A nanobody against a DUF4102 domain-containing protein

The starting design was a 113-residue nanobody set against a largely helical face of a DUF4102 domain-containing protein from Pseudomonadota. All structures were computed, and every statement about binding came from a prediction, not a measurement.

Target sequence: MKFDARRAKLLQPQQHIAFDDFPGLRLEATATRRTWTYRYRSPLDGHMRQIKLGDWPAMPLAAAVVKWETKRGIRDTGEEALSH

Starting nanobody, numbered sequentially along its chain: DVQLQASGGGSVQAGGSLRLSCVASQNSSGPHTMGWYRQVPGSQRERVALIVKGIKFLAGSVEGRFTISRDNAKNSIYLQMNNLKPEDSAVYYCRARQKRIYWGQGTQVTVSS

This is the structural model for those sequences.
């Protein structure tokens, strides 16, 4: 999916943008914030987890993808990305 | 499994340029993520550049001086390093990620004042 700053600005509370190329990466909206999050299934217990990576627009897509890659790498080793 | 072969290191004077190359072994599909890391003795490897599905990242210390590129047909990535400084001296490692992390053997870059 192509990321577009217009889409990010128009995002309504409780909506999100998902990225096929970056599984689990989302830009989520509240009334006041647009937040990069990583959602994943924990390899430790099988439960869904979500962690905050940063806020848009201070954190642009490229920086969010770098953080996503790091957290996903920890998850892929069988460790809990939240605990790092 | 992915095997990585890095090359292009060497010695240059400050202000000089080098181009690093890294070829990934052919598997069913190419690595999702590839990049360059560097390490000086006694320190952890630091991320210099990363490509994830066409999104490019460069560390702040090299932005404007280094460029990363990828040739999917050759399953290769390149790091063009311009205006090199002595603090850029390190062993540079190519890294790839699919499900697992794979590292190349490293190539030494030495920049003299």
């Amino acid at each position: 999916m192509k990321f577009d700053a217009r889409r990010a600005k128009l995002l309504q509370p409780q909506q999100h943008i998902a990225f096929d190329d970056f599984p689990g990466l989302r830009l989520e909206a509240t009334a006041t914030r647009r937040t990069w999050t990583y959602r994943y299934r924990s390899p430790l217990d099988g439960h869904m987890r979500q962690i905050k990576l940063g806020d848009w627009p201070a954190m642009p897509l490229a920086a969010a993808v770098v953080k996503w890659e790091t957290k996903r790498g920890i998850r892929d080793t069988g460790e809990e990305a939240l605990s790092h | 499994d992915v095997q990585l072969q890095a090359s292009g290191g060497g010695s240059v004077q400050a202000g000089g340029s080098l181009r690093l190359s890294c070829v990934a072994s052919q598997n069913s599909s190419g690595p999702h993520t590839m990049g360059w890391y560097r390490q000086v003795p006694g320190s952890q490897r630091e991320r210099v550049a990363l490509i994830v599905k066409g999104i490019k990242f460069l560390a702040g210390s090299v932005e404007g001086r280094f460029t990363i590129s990828r040739d999917n047909a050759k399953n290769s990535i390149y790091l063009q390093m311009n205006n090199l400084k002595p603090e850029d001296s390190a062993v540079y490692y190519c890294r790839a990620r699919q499900k697992r992390i794979y590292w190349g053997q490293g190539t030494q870059v030495t920049v003299s004042s």

CDR2 covered a mostly nonpolar patch. Its V52 packed against target F22 and V65, K53 against D21 and F22, I55 against F22 and A62, and F57 against V66. Nearby, target E69 touched binder T33 and L50 and formed salt bridges with R95 and R97 of CDR3. Framework R47 hydrogen-bonded to target T70. Each step mutated the best design so far, called the reference. Mutations always refer to the binder.

Step 1 was K56W, at a CDR2 lysine that only grazed target A62. By the model's reckoning, the variant was a weaker binder than the reference. It had no reliable pose, and the lysine's marginal contact did not explain why.

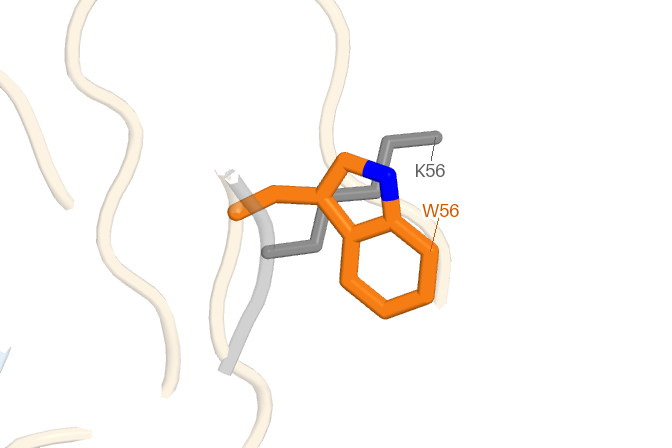
K56W, with the old side chain gray and the new one orange; target residues, blue in close-ups, are too distant to be drawn here. Here and below, any dashes link polar atoms that lie close in one sampled model; the discussion ignores those that don't recur across predictions.

Step 2 combined V52W, K53M, K56I and R97Y. The first three residues lay along the nonpolar patch or its rim, while R97 paired with target E69 and touched G73. Relative to the reference, the variant was predicted to bind worse. The model could not place it confidently. Crowding at 52 and lost charge at 97 were both plausible causes.

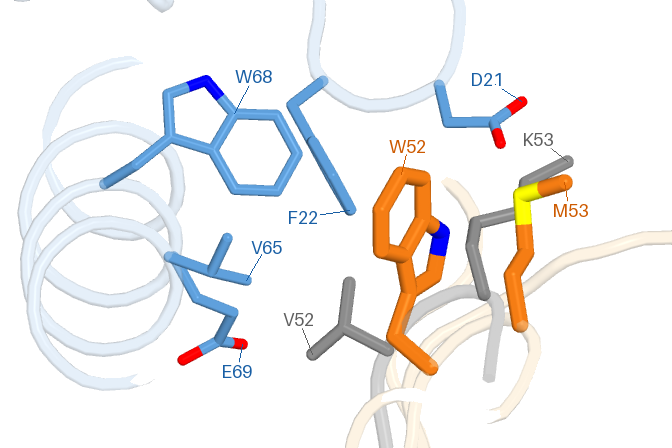
V52W and K53M laid onto the earlier pose, with target D21, F22, V65, W68 and E69.

Step 3 changed that arginine alone, as R97Q. Toward this target, the variant was predicted to be a worse binder than the reference. Its position was uncertain. Glutamine can hydrogen-bond but is neutral, which suggested that the salt bridge to E69 mattered.

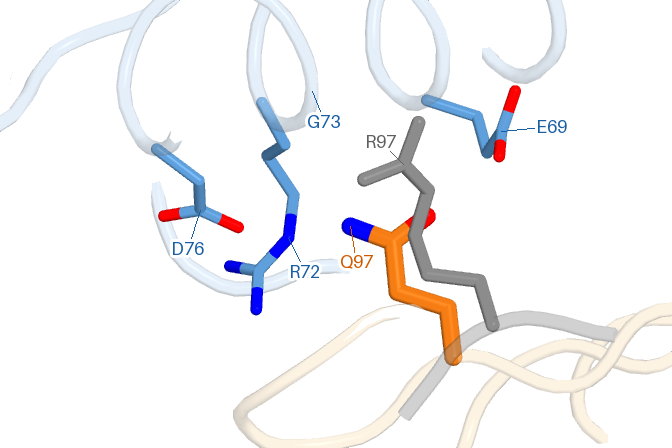
R97Q, with target E69, R72, G73 and D76.

Step 4 was F57H, at the ring resting on target V66. Predicted binding was about the same, and the reference stayed. Histidine kept the contact, and binder L50 also reached V66. A smaller, more polar ring apparently sufficed.

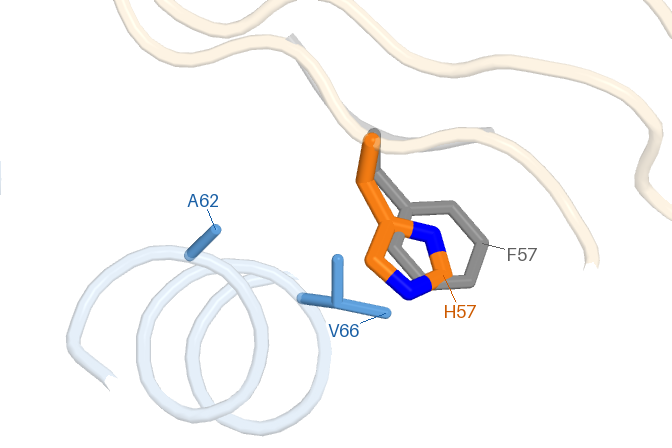
F57H, with target A62 and V66.

Step 5 joined F57H to T33S, R100S and I101T. T33 in CDR1 had packed against target E69, whereas R100 and I101 in CDR3 had no lasting contact. The computed effect on target engagement was an improvement, and all four mutations entered the reference. S33 added a hydrogen bond to E69, H57 touched A62 as well as V66, and S100 and T101 remained off the interface. The hydrogen bond may have helped, but no mutation could be credited alone.

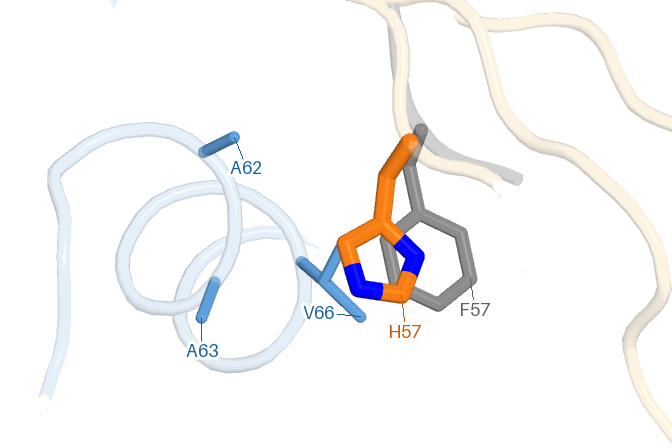
F57H, with target A62, A63 and V66.

Step 6 made S33T, I55A, R95K and R97Y. Three of the old residues engaged target E69, and I55 lay against F22, A62 and V65. The model suggested that these mutations left affinity lower. No dependable pose emerged, perhaps because the polar cluster and the nonpolar packing were disturbed together.

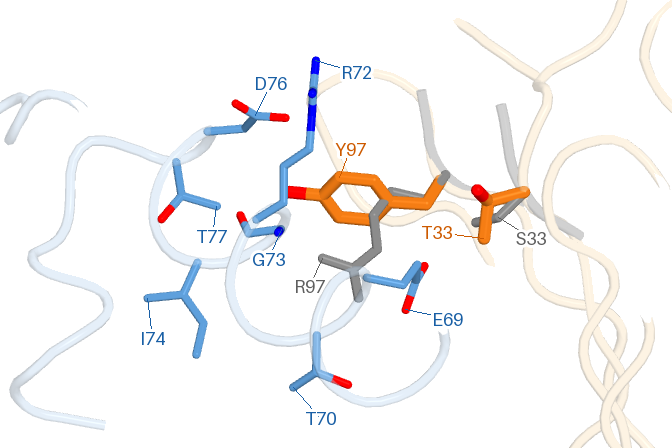
R97Y and S33T laid onto the earlier pose, with target E69, T70, R72, G73 and D76 among the residues drawn.

Step 7 paired K53R, beside target D21 and F22, with R95F, at a salt bridge to E69. The model rated this variant about as good a binder as the reference, which was retained. F95 hardly reached E69, but R53 formed a salt bridge with D21 and binder R97 gained one with D76. Binder R47 regained its hydrogen bond to T70, and Q98 made a backbone hydrogen bond to target R72. These gains may have offset the loss.

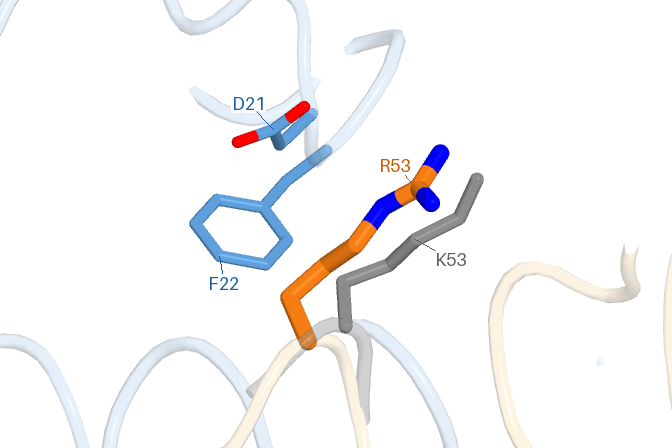
K53R, with target D21 and F22.

Step 8 tested K53R by itself, at the same contact with D21 and F22. The variant was expected to bind worse than the reference. The arginine still packed on both residues but formed no salt bridge, so that pairing seemed to depend on the accompanying mutation. The contacts did not explain the decline.

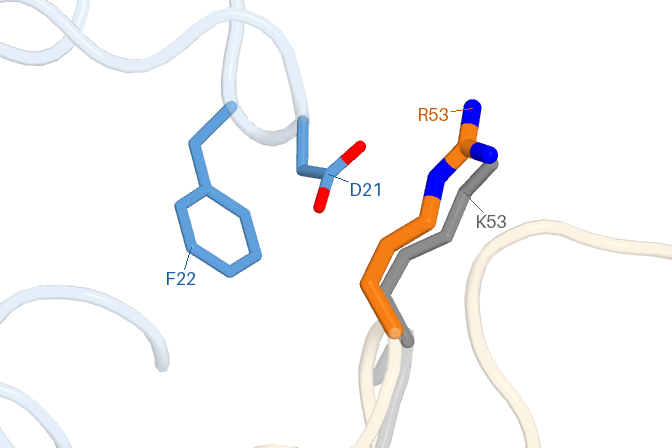
K53R, with target D21 and F22.

Step 9 was V52G, removing the side chain that sat on target F22 and V65. The variant was predicted to be a far worse binder than the reference. It lacked a credible pose. Glycine presumably left a gap in the nonpolar contact and loosened CDR2.

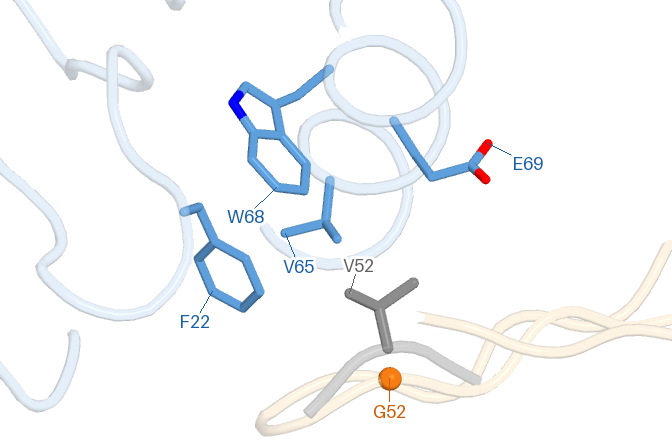
V52G laid onto the earlier pose, with target F22, V65, W68 and E69.

Step 10 was H32Y, at a CDR1 residue packed against target W68. Modelled binding was stronger, and the variant became the reference. Tyrosine kept W68 and extended to R72, while binder V52 gained contact with W68 and E69. The longer aromatic side chain likely covered more of the helix and helped seat its neighbor.

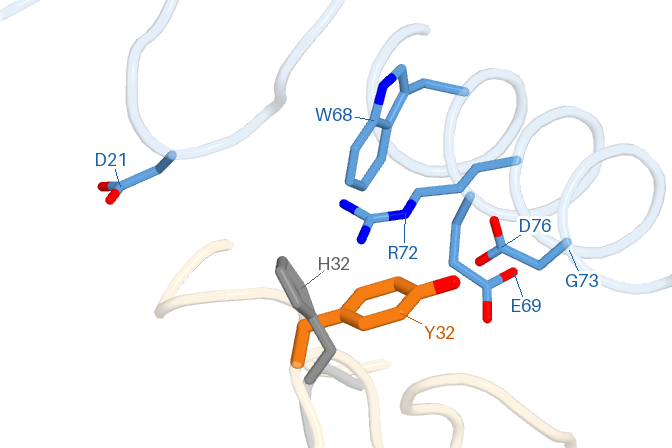
H32Y, with target D21, W68, E69, R72, G73 and D76.

Step 11 was I55P, where isoleucine met target F22, A62 and V65. The predicted effect on engagement was a large reduction. The model found no convincing placement. Proline has less reach and restricts the backbone, so it may have spoiled both packing and loop shape.

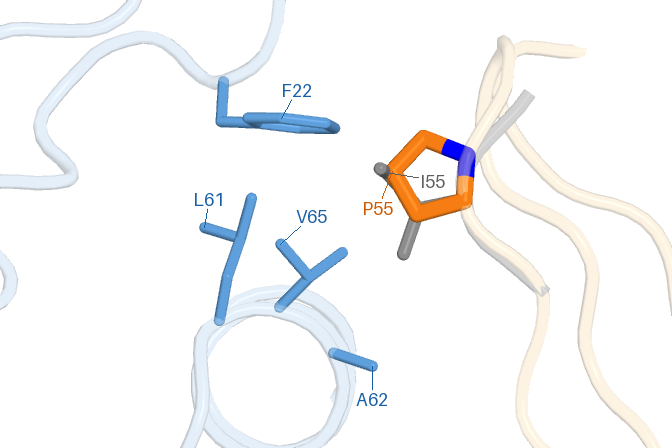
I55P laid onto the earlier pose, with target F22, L61, A62 and V65.

Step 12 combined S33L, R95S, R97D and Q98Y. The first three residues bonded to target E69, and Q98 brushed D76. Computed affinity was much lower. The pose was unresolved. The variant had lost its polar partners for E69 and put an acid in place of one, a likely source of repulsion.

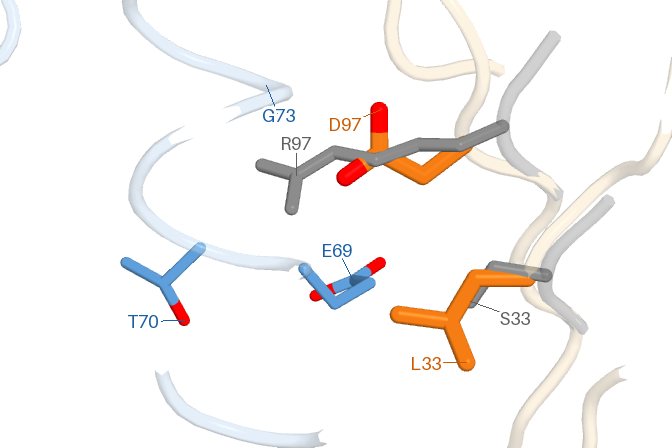
S33L and R97D laid onto the earlier pose, with target E69, T70 and G73.

Step 13 made S33H and V52K, replacing the serine bonded to target E69 and the valine nestled among F22, V65, W68 and E69. By the model's estimate, this was a far weaker binder than the reference. Again no pose could be trusted. Histidine may have been too bulky, and lysine may have buried a charge against nonpolar groups.

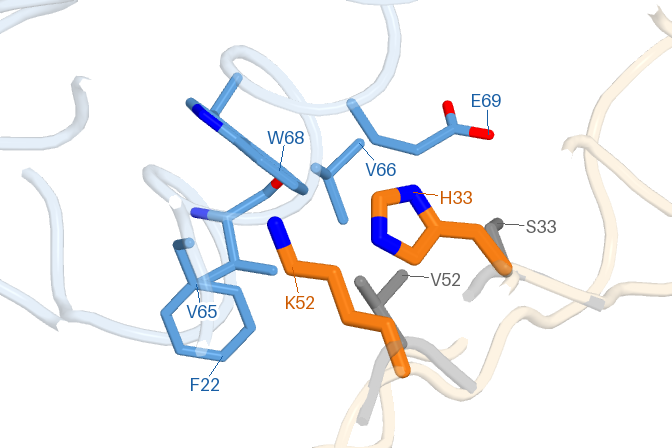
V52K and S33H laid onto the earlier pose, with target F22, V65, V66, W68 and E69.

Step 14 paired K56I with K99S, at lysines that skimmed target A62 and D76, respectively. The variant was predicted to bind about as well as the reference and was not kept. Both new residues stayed peripheral, suggesting that neither charge was essential.

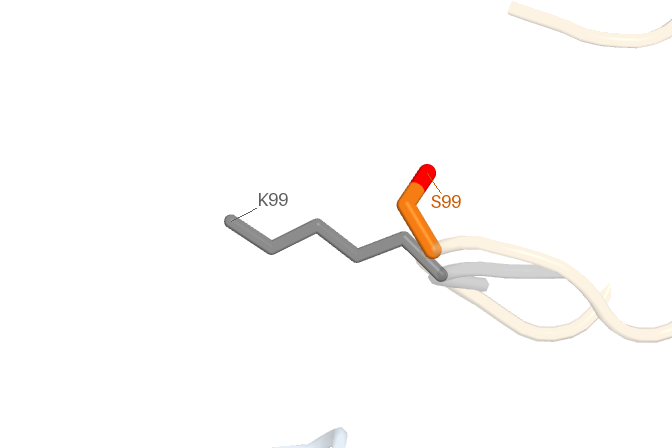
K99S, with no target residue near enough to be drawn.

Step 15 was R97N with K99R. R97 had engaged both the side chain and backbone of target E69 and packed on G73, while K99 lay at the fringe near D76. The variant was predicted to be a worse binder than the reference. N97 kept only a hydrogen bond to E69, and R99 remained marginal. As in step 3, a neutral amide seemed a poor substitute for arginine.

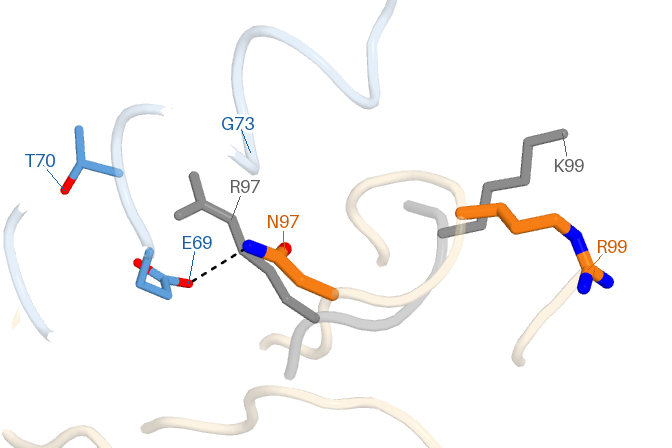
R97N and K99R, with target E69, T70 and G73.

Step 16 made L50I and G54T in CDR2. L50 had packed against target V66 and E69, and G54 had no persistent contact. Predicted binding was stronger, and both mutations were kept. I50 touched only E69, and T54 lightly met target M1. These contacts did not explain the gain, although the two beta-branched residues might have steadied the loop.

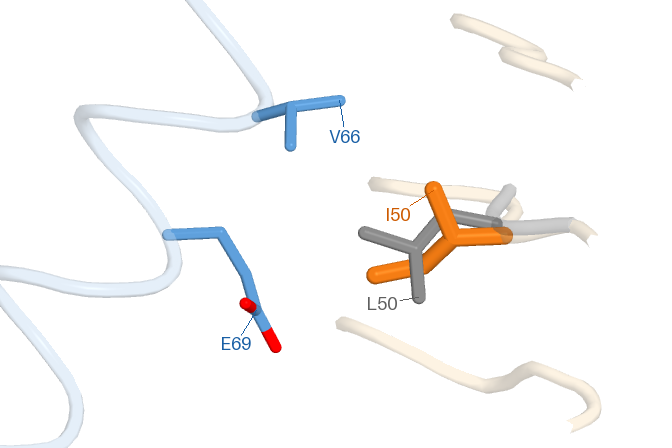
L50I, with target V66 and E69.

This variant was the best overall, with a confidently modelled interface and far better predicted binding than the start. It carried H32Y, T33S, L50I, G54T, F57H, R100S and I101T.

Final nanobody: DVQLQASGGGSVQAGGSLRLSCVASQNSSGPYSMGWYRQVPGSQRERVAIIVKTIKHLAGSVEGRFTISRDNAKNSIYLQMNNLKPEDSAVYYCRARQKSTYWGQGTQVTVSS

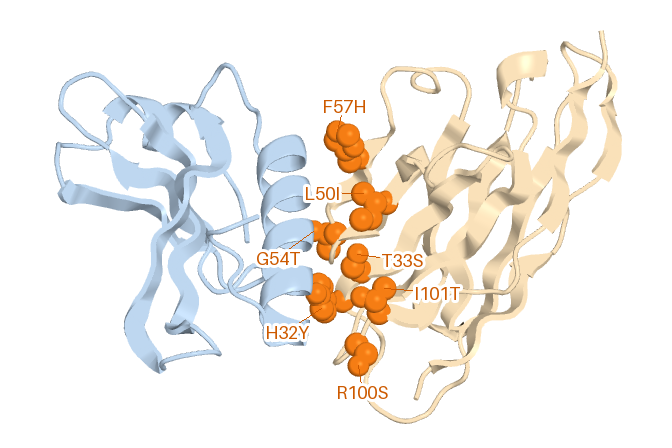
The final complex, with the target pale blue, the binder pale orange and the side chains that differ from the start as orange spheres.

The predictions favored a binder that covered the target's nonpolar patch while supplying polar partners to E69. Compact, branched hydrophobic side chains, binder V52 and I55, suited target F22, A62 and V65. Tyrosine at binder 32 suited W68 and R72, and either ring tried at 57 could rest on V66. Around E69, the favored arrangement was a small hydroxyl residue at 33 and a long, positive arginine at 97. R95 added a salt bridge but could be replaced when K53R came with the change. Otherwise, lysine was preferred at 53. I50 and T54 were favored as a pair.

The predictions argued against glycine at 52, proline at 55, tryptophan at 56 and removing the positive charge at 97. Bulky or charged residues at 52 and larger residues at 33 also fared poorly, though they were tried only alongside other mutations.